The binder covers a mostly helical surface of a DUF1797 family protein, where hydrophobic side chains lie beside several acidic ones. The binder is a nanobody of 116 residues.

Target sequence: MESHLVRIINRLELMTTDSNNLKRHFERDGAVVAEVSFNNDPENGPVFTLRDVAAHETYTFDSIDLIAMEIYDLLY

Starting nanobody: QLQLVESGGGLVQAGGSMRLSCAASGSISKALMGWHRQAPGKQRELVAAILEEKTIYDDSVKGRFTISRDNTKNTVYLQMNSLKVEDTAVYYCARFDFSYGPQIYWGQGTQVTVSS

In silico complex, binder last:
């Protein structure tokens, strides 16, 4: 009983706590729309990288809440 | 503790407009805030959310609903235009807190009823 936004955030949180879960794909209608990677940089802290597949653009985020909202826009 | 109090709900004719307000007991300027709704017999579902300047909307309300906030009043708004009977639901204000896993703080809800 959780919103789509909460599901996205839960998946992103797993990326921050599992060293084997550093990259995830998000799909809409069976197609990958977002590729997300996580890197915990000692100097800059945790950073998510979002690749918008259709737009061929890449963005960086240091806020799990902000990247979750961007992913939601791509999926729904 | 954090409190969210919704207001502005009521009865409105289809095609009409209504604005909901959510007063928060604390600062919302850096918080992920949202509106959900629950129609009878259905699950509670996201309507809109706002974080800083970024907004997202469910497809069913895009172009008709606008989420906004006033950080000086710690208040989130939902402007609902071109209302339809299927928008009838209890609308809940929410604050998302993900510091120690996902938690959502809910308001009490406000009923919106759209008559044909």
């Amino acid at each position: 009983m959780e919103s789509h936004l909460v599901r996205i955030i839960n998946r992103l949180e797993l990326m921050t706590t599992d060293s084997n879960n550093l990259k995830r794909h998000f799909e809409r209608d069976g197609a990958v729309v977002a590729e997300v990677s996580f890197n915990n940089d000692p100097e800059n802290g945790p950073v998510f990288t979002l690749r918008d597949v259709a737009a061929h653009e890449t963005y960086t985020f240091d806020s799990i809440d902000l990247i979750a909202m961007e992913i939601y826009d791509l999926l729904y | 503790q954090l409190q969210l109090v919704e207001s502005g709900g009521g009865l409105v004719q289809a095609g009409g407009s209504m604005r909901l307000s959510c007063a928060a007991s604390g600062s919302i300027s850096k918080a992920l805030m949202g509106w959900h709704r629950q129609a009878p017999g259905k699950q509670r579902e996201l309507v809109a959310a706002i974080l800083e300047e970024k907004t997202i909307y469910d497809d069913s309300v895009k172009g008709r609903f606008t989420i906004s906030r006033d950080n000086t009043k710690n208040t989130v708004y939902l402007q609902m235009n071109s209302l339809k009977v299927e928008d009838t639901a209890v609308y809940y204000c929410a604050r998302f807190d993900f510091s120690y896993g996902p938690q959502i703080y809910w308001g009490q809800g406000t009923q919106v009823t759209v008559s044909s």

All structures here, and all verdicts on binding, come from computation rather than measurement. Residues are numbered sequentially along each chain, not by an antibody scheme. Each trial makes substitutions in the working design, the best nanobody so far.

Q: The first trial combines Lys54→Arg in CDR2 with Pro102→Phe and Ile104→Leu in CDR3. Lys54 rests against target Met69 and Glu70 and forms salt bridges with target Glu70 and Asp73. Pro102 touches target Val6 and Asn10, and Ile104 touches target Val6. Is the variant predicted to hold the target more tightly?

A: Yes, the modelled grip is far tighter, and all three substitutions enter the working design. Phe102 lies against target Val6, Ile9 and Glu13, with a backbone hydrogen bond to that glutamate. Arg54 keeps target Met69 and the Glu70 bridge, while Leu104 stays on target Val6. Elsewhere, binder Gln43 gains a hydrogen bond to the backbone of target Met1, binder Leu46 reaches target Leu5, and binder Phe96 trades target Val6 for Ile9. A broad ring covering hydrophobic helix surface is a plausible reason, but no substitution can be credited separately.

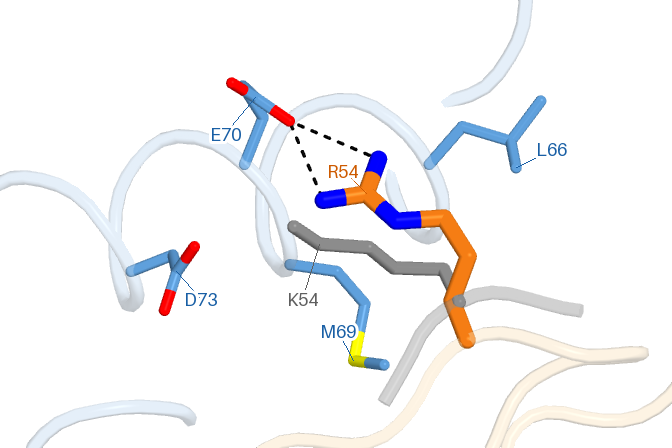
Lys54→Arg, with the old side chain in gray, the new one in orange, and target Leu66, Met69, Glu70 and Asp73 in blue. Throughout, dashed lines are the polar contacts of just the one model drawn; the text follows the consensus of the predictions, so the two can differ.

Q: Binder Leu51 contacts target Asp65, Leu66 and Met69; binder Ile56 contacts target Leu5, Met69 and Tyr72; and binder Phe98 contacts target Ile9, Ile64 and Asp65. In which direction do Leu51→Arg, Ile56→Val and Phe98→Asn together shift predicted affinity?

A: Downward; predicted affinity drops, and the working design stands. Arg51 adds a salt bridge to target Asp65, but Val56 loses target Leu5 and Asn98 retains only target Ile64. The lost hydrophobic packing may outweigh the new charge pair.

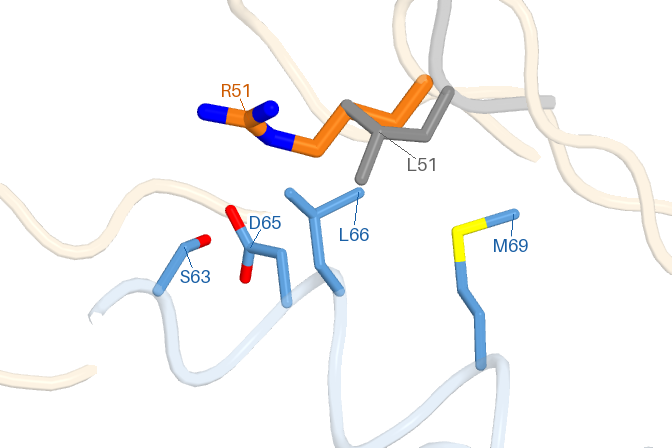
Leu51→Arg beside target Ser63, Asp65, Leu66 and Met69.

Q: Binder Thr55, in CDR2, only grazes target Met69. Does the Thr55→Phe variant gain or lose computed affinity?

A: Neither; computed affinity is about the same, and Thr55 stays. The ring merely brushes target Met69 and Asp73, and binder Gln43 loses its hydrogen bond to target Met1. The extra bulk probably buries little surface.

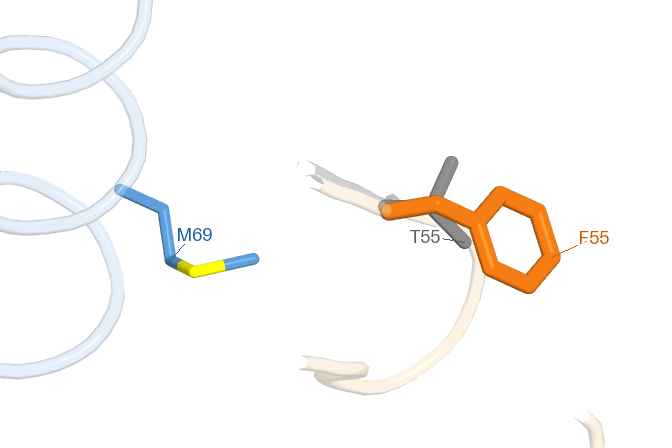
Thr55→Phe beside target Met69.

Q: Leu51→Arg now comes alone, replacing the CDR2 leucine that lies against target Asp65, Leu66 and Met69. Does it reduce the predicted hold?

A: No, the predicted hold becomes firmer, and Arg51 joins the working design. It keeps those contacts and adds a salt bridge to target Asp65. Arginine probably suits this spot because its long stem packs like leucine while its positive tip meets the acid. The second trial's loss therefore seems to come from Ile56→Val, Phe98→Asn or both.

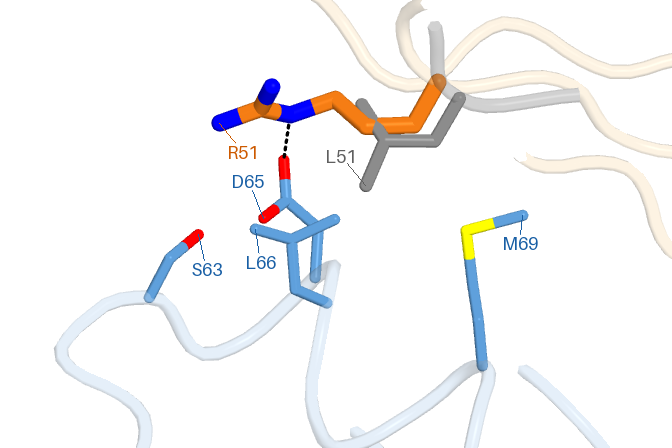
Leu51→Arg with target Ser63, Asp65, Leu66 and Met69 around it.

Q: Binder Lys30, in CDR1, has only glancing contact with target Asp65. Does Lys30→Gly outperform the working design in modelled binding?

A: No, they are predicted to perform alike, so Lys30 remains. Glycine makes the same faint contact, which suggests that the lysine's charge contributes little.

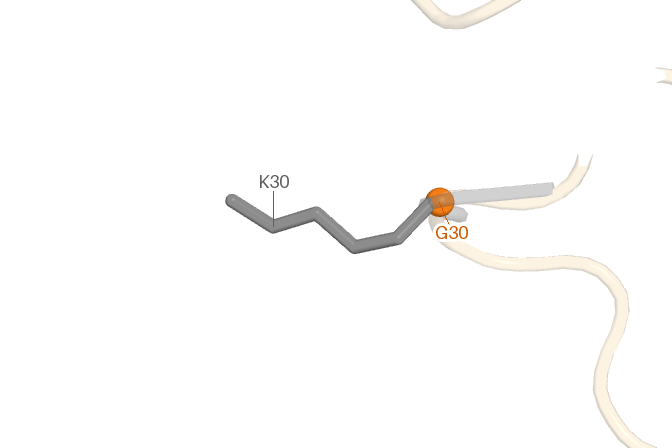
Lys30→Gly, with no target residue near enough to draw.

Q: Binder Glu52, in CDR2, has no lasting contact with the target. Is the Glu52→Asp variant expected to hold on more tightly?

A: Seemingly not; its predicted grip stays similar, and it is set aside. Aspartate also finds no steady partner, so shortening the acid probably changes little at the interface.

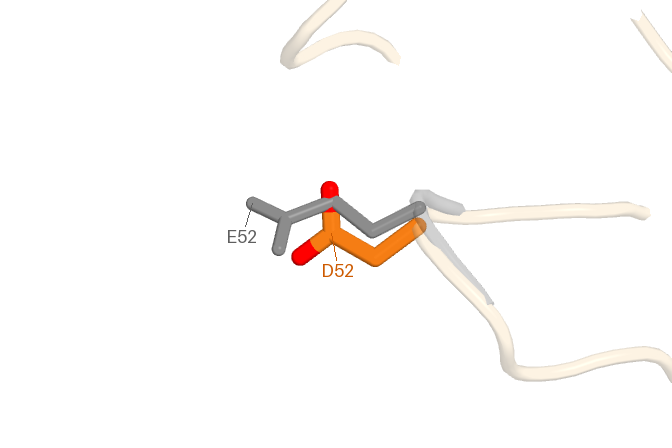
Glu52→Asp, with no target residue close enough to show.

Q: In the working design, Arg54 lies against target Met69 and now bridges to target Glu70 and Asp73. Which way does the reversal Arg54→Lys move predicted affinity?

A: Neither way; predicted affinity is about unchanged, and Arg54 stays. Lysine makes the same contacts, so either long, positive side chain seems to serve. This hints that the first trial's gain owes more to its CDR3 substitutions.

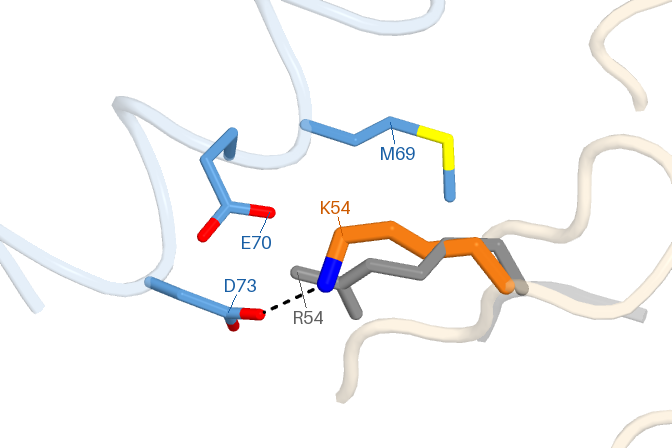
Arg54→Lys beside target Met69, Glu70 and Asp73.

Q: Ser29→Ile and Lys30→Gly in CDR1 come with Ser99→Thr in CDR3. Neither serine steadily touches the target, and Lys30 skims target Asp65. Does the variant gain or lose computed affinity?

A: Neither; computed affinity holds about level, and none of these is adopted. Ile29 and Thr99 remain unengaged and Gly30 still skims target Asp65, which probably explains the tie.

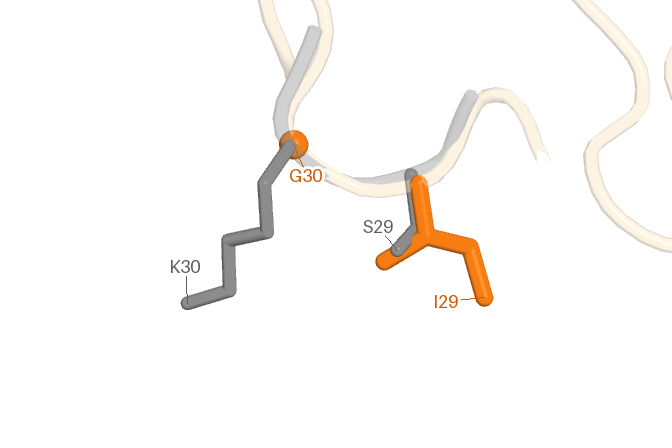
Lys30→Gly and Ser29→Ile, with no target residue near enough to draw.

Q: Binder Gln103, in CDR3, has no steady partner on the target. Does Gln103→Asn reduce the predicted hold?

A: No, the predicted hold is essentially unaffected, and Gln103 stays. The shorter amide has no partner either. Being next to a contact residue does not put a side chain in the interface.

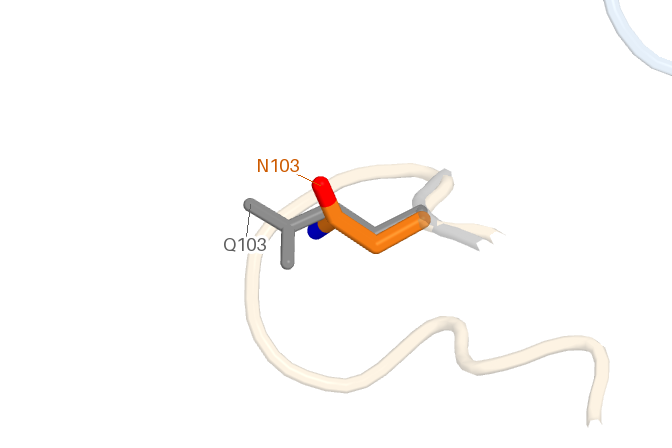
Gln103→Asn, with no target residue close enough to appear.

Q: Binder Tyr100, also in CDR3, makes no consistent target contact. Does Tyr100→Ser outperform the working design in modelled binding?

A: No, the two are modelled to perform alike, and Tyr100 is retained. Serine is equally unengaged, so the ring is probably dispensable for covering the target.

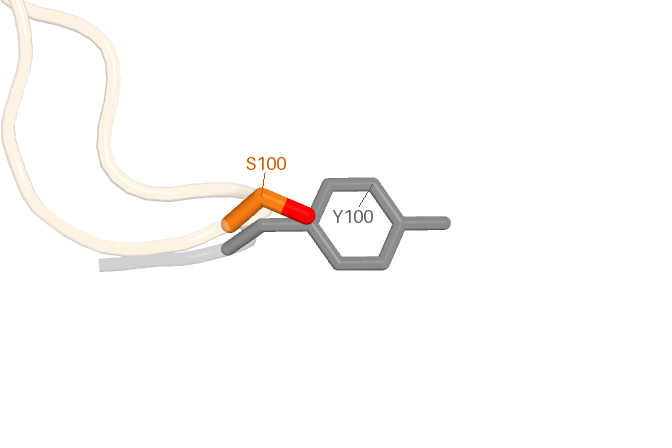
Tyr100→Ser, with no target residue near enough to show.

Q: Ile50→Glu and Tyr57→Phe in CDR2 accompany Phe98→Gly in CDR3. Ile50 grazes target Met69, Tyr57 grazes target Tyr72, and Phe98 sits against target Ile9, Ile64 and Asp65. Is this variant expected to hold on more tightly?

A: Seemingly not; its predicted grip loosens greatly, and it is discarded. Glu50 and Phe57 remain marginal, while Gly98 has no steady contact. Binder Arg51 also loses target Met69, and binder Phe102 loses target Val6. Removing the ring at 98 is a likely cause, consistent with the second trial, though a new acid near an acidic surface could contribute.

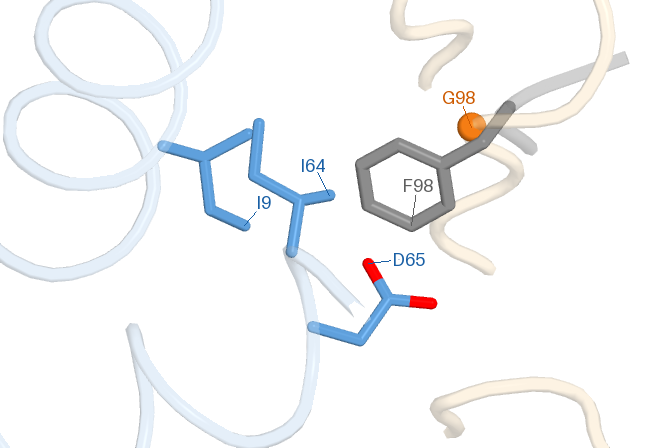
Phe98→Gly beside target Ile9, Ile64 and Asp65.

Q: Binder Arg51 contacts target Asp65, Leu66 and Met69; binder Phe98 covers target Ile9, Ile64 and Asp65; and binder Phe102 meets target Val6, Ile9 and Glu13. In which direction do Arg51→Pro, Phe98→Ile and Phe102→Lys shift predicted affinity?

A: Downward; predicted affinity falls sharply, and the working design is unchanged. The variant cannot be placed reliably on the target, so its contacts are unknown. Losing a salt bridge and both rings may be too much, and proline may also distort CDR2.

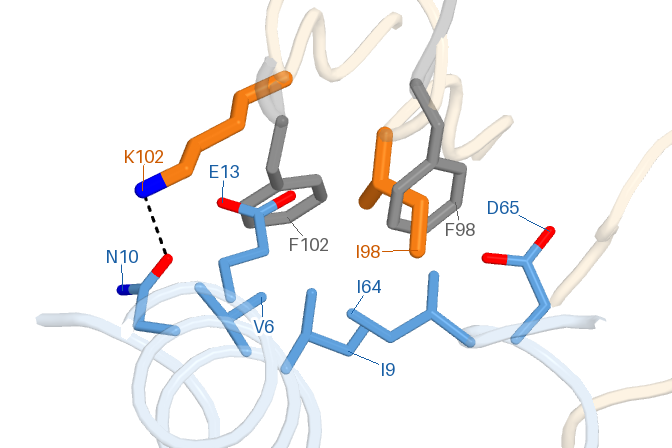
Phe102→Lys and Phe98→Ile with target Val6, Ile9, Asn10, Glu13, Ile64 and Asp65.

Q: Arg51→Val, Thr55→Leu and Asp58→Leu all fall in CDR2. Arg51 pairs with target Asp65 and lies along target Leu66 and Met69, while Thr55 and Asp58 brush target Met69 and Tyr72, respectively. Does the variant gain or lose computed affinity?

A: It loses a great deal of computed affinity and is dropped. No dependable bound arrangement emerges. Valine cannot supply the salt bridge, which may matter, but the three effects cannot be separated.

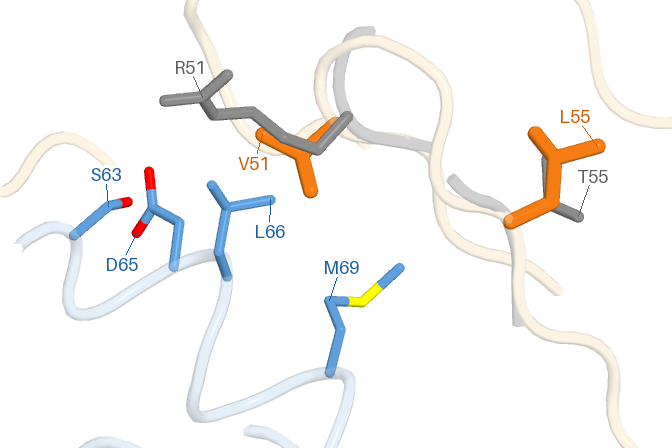
Arg51→Val and Thr55→Leu with target Ser63, Asp65, Leu66 and Met69.

Q: Binder Arg54 touches target Met69 and bridges to target Glu70 and Asp73, while binder Asp58 grazes target Tyr72. Do Arg54→Asn and Asp58→Ile reduce the predicted hold?

A: Yes, the predicted hold is much reduced, and neither is kept. Asn54 still touches target Met69 but makes no salt bridge, and Ile58 still grazes target Tyr72. Since lysine serves at 54, the missing positive charge is the likeliest reason, although an effect from position 58 is not excluded.

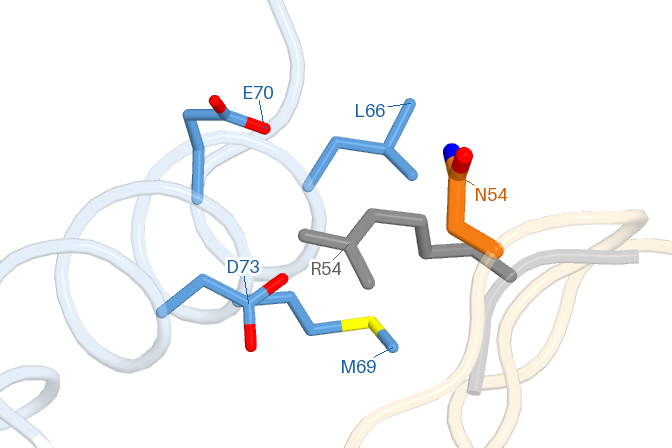
Arg54→Asn beside target Leu66, Met69, Glu70 and Asp73.

Q: Leu32→Tyr, Thr55→Trp and Gly101→Lys enlarge a residue in each CDR. Leu32 rests on target Asp65 and Met69, Thr55 skims target Met69, and Gly101 skims target Glu13. Does the variant outperform the working design in modelled binding?

A: No, it is predicted to underperform by a wide margin and is set aside. Its position on the target is too uncertain to read contacts from. Crowding is a possible cause.

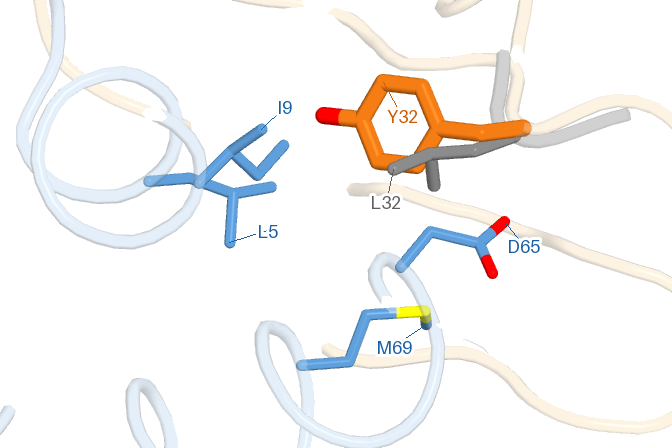
Leu32→Tyr beside target Leu5, Ile9, Asp65 and Met69.

Q: Binder Leu32 contacts target Asp65 and Met69, binder Thr55 brushes target Met69, and binder Ile56 lies against target Leu5, Met69 and Tyr72. With Leu32→Phe, Thr55→Leu and Ile56→Phe, is the binder expected to hold on more tightly?

A: Seemingly not; its predicted grip is far looser, and the working design stands. Again there is no trustworthy placement. Rigid rings may not fit where Leu32 and Ile56 meet target Met69, though neither is tested alone.

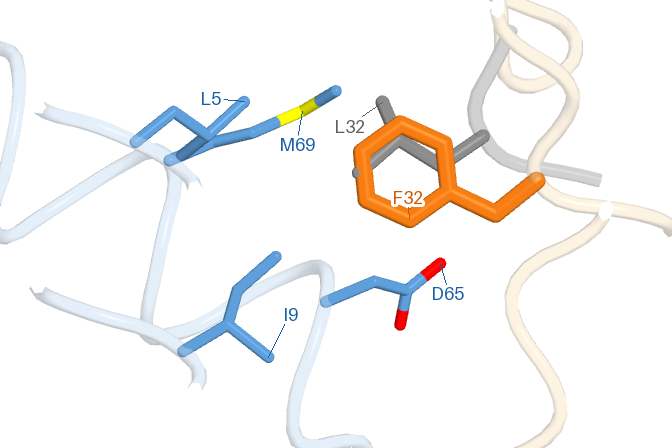
Leu32→Phe beside target Leu5, Ile9, Asp65 and Met69.

Q: In CDR1, Lys30 grazes target Asp65 and Ala31 has no lasting target contact. Which way do Lys30→Gly and Ala31→Val together move predicted affinity?

A: Upward; predicted affinity rises, and both enter the working design. Gly30 still grazes target Asp65 and Val31 has no steady partner, so the contacts do not explain the gain. Because Lys30→Gly alone makes little difference, Val31 seems to matter, by itself or with the glycine, perhaps by shaping the loop.

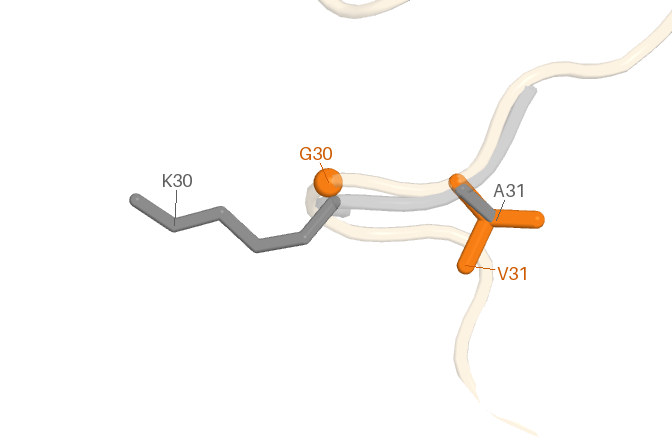
Lys30→Gly and Ala31→Val, with no target residue near enough to draw.

The best design overall carries Lys30→Gly, Ala31→Val, Leu51→Arg, Lys54→Arg, Pro102→Phe and Ile104→Leu. It is predicted to bind far better than the starting nanobody, with moderate confidence in the modelled interface.

Final sequence: QLQLVESGGGLVQAGGSMRLSCAASGSISGVLMGWHRQAPGKQRELVAAIREERTIYDDSVKGRFTISRDNTKNTVYLQMNSLKVEDTAVYYCARFDFSYGFQLYWGQGTQVTVSS

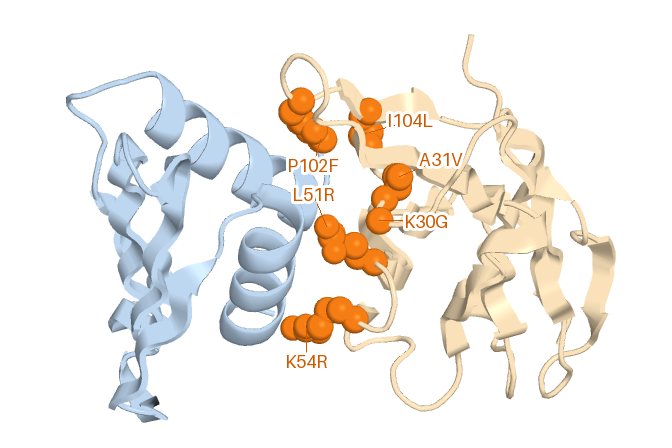
The whole final complex, with the target in pale blue, the binder in pale orange, and side chains that differ from the start as orange spheres.

Against this target, the predictions favor hydrophobic coverage combined with well-placed positive charge. Binder Phe96, Phe98 and Phe102 together cover target Leu5, Val6, Ile9 and Ile64, while the aliphatic binder residues Leu32, Leu46 and Ile56 cover the patch formed by target Leu5, Met69 and Tyr72. For the acids, the favored choices are arginine at binder position 51, facing target Asp65, and arginine or lysine at binder position 54, facing target Glu70 and Asp73. Binder Gly30 with Val31 is also favored, for reasons that remain unclear.

The predictions argue against removing those positive charges, giving up the rings at binder positions 98 and 102, placing aromatics at 32 or 56, shortening Ile56, or making Asp58 hydrophobic. Each of these warnings rests on combined substitutions, so each is tentative. The substitutions tried at binder positions 29, 52, 99, 100 and 103, which lack steady target contact, leave predicted binding about where it is.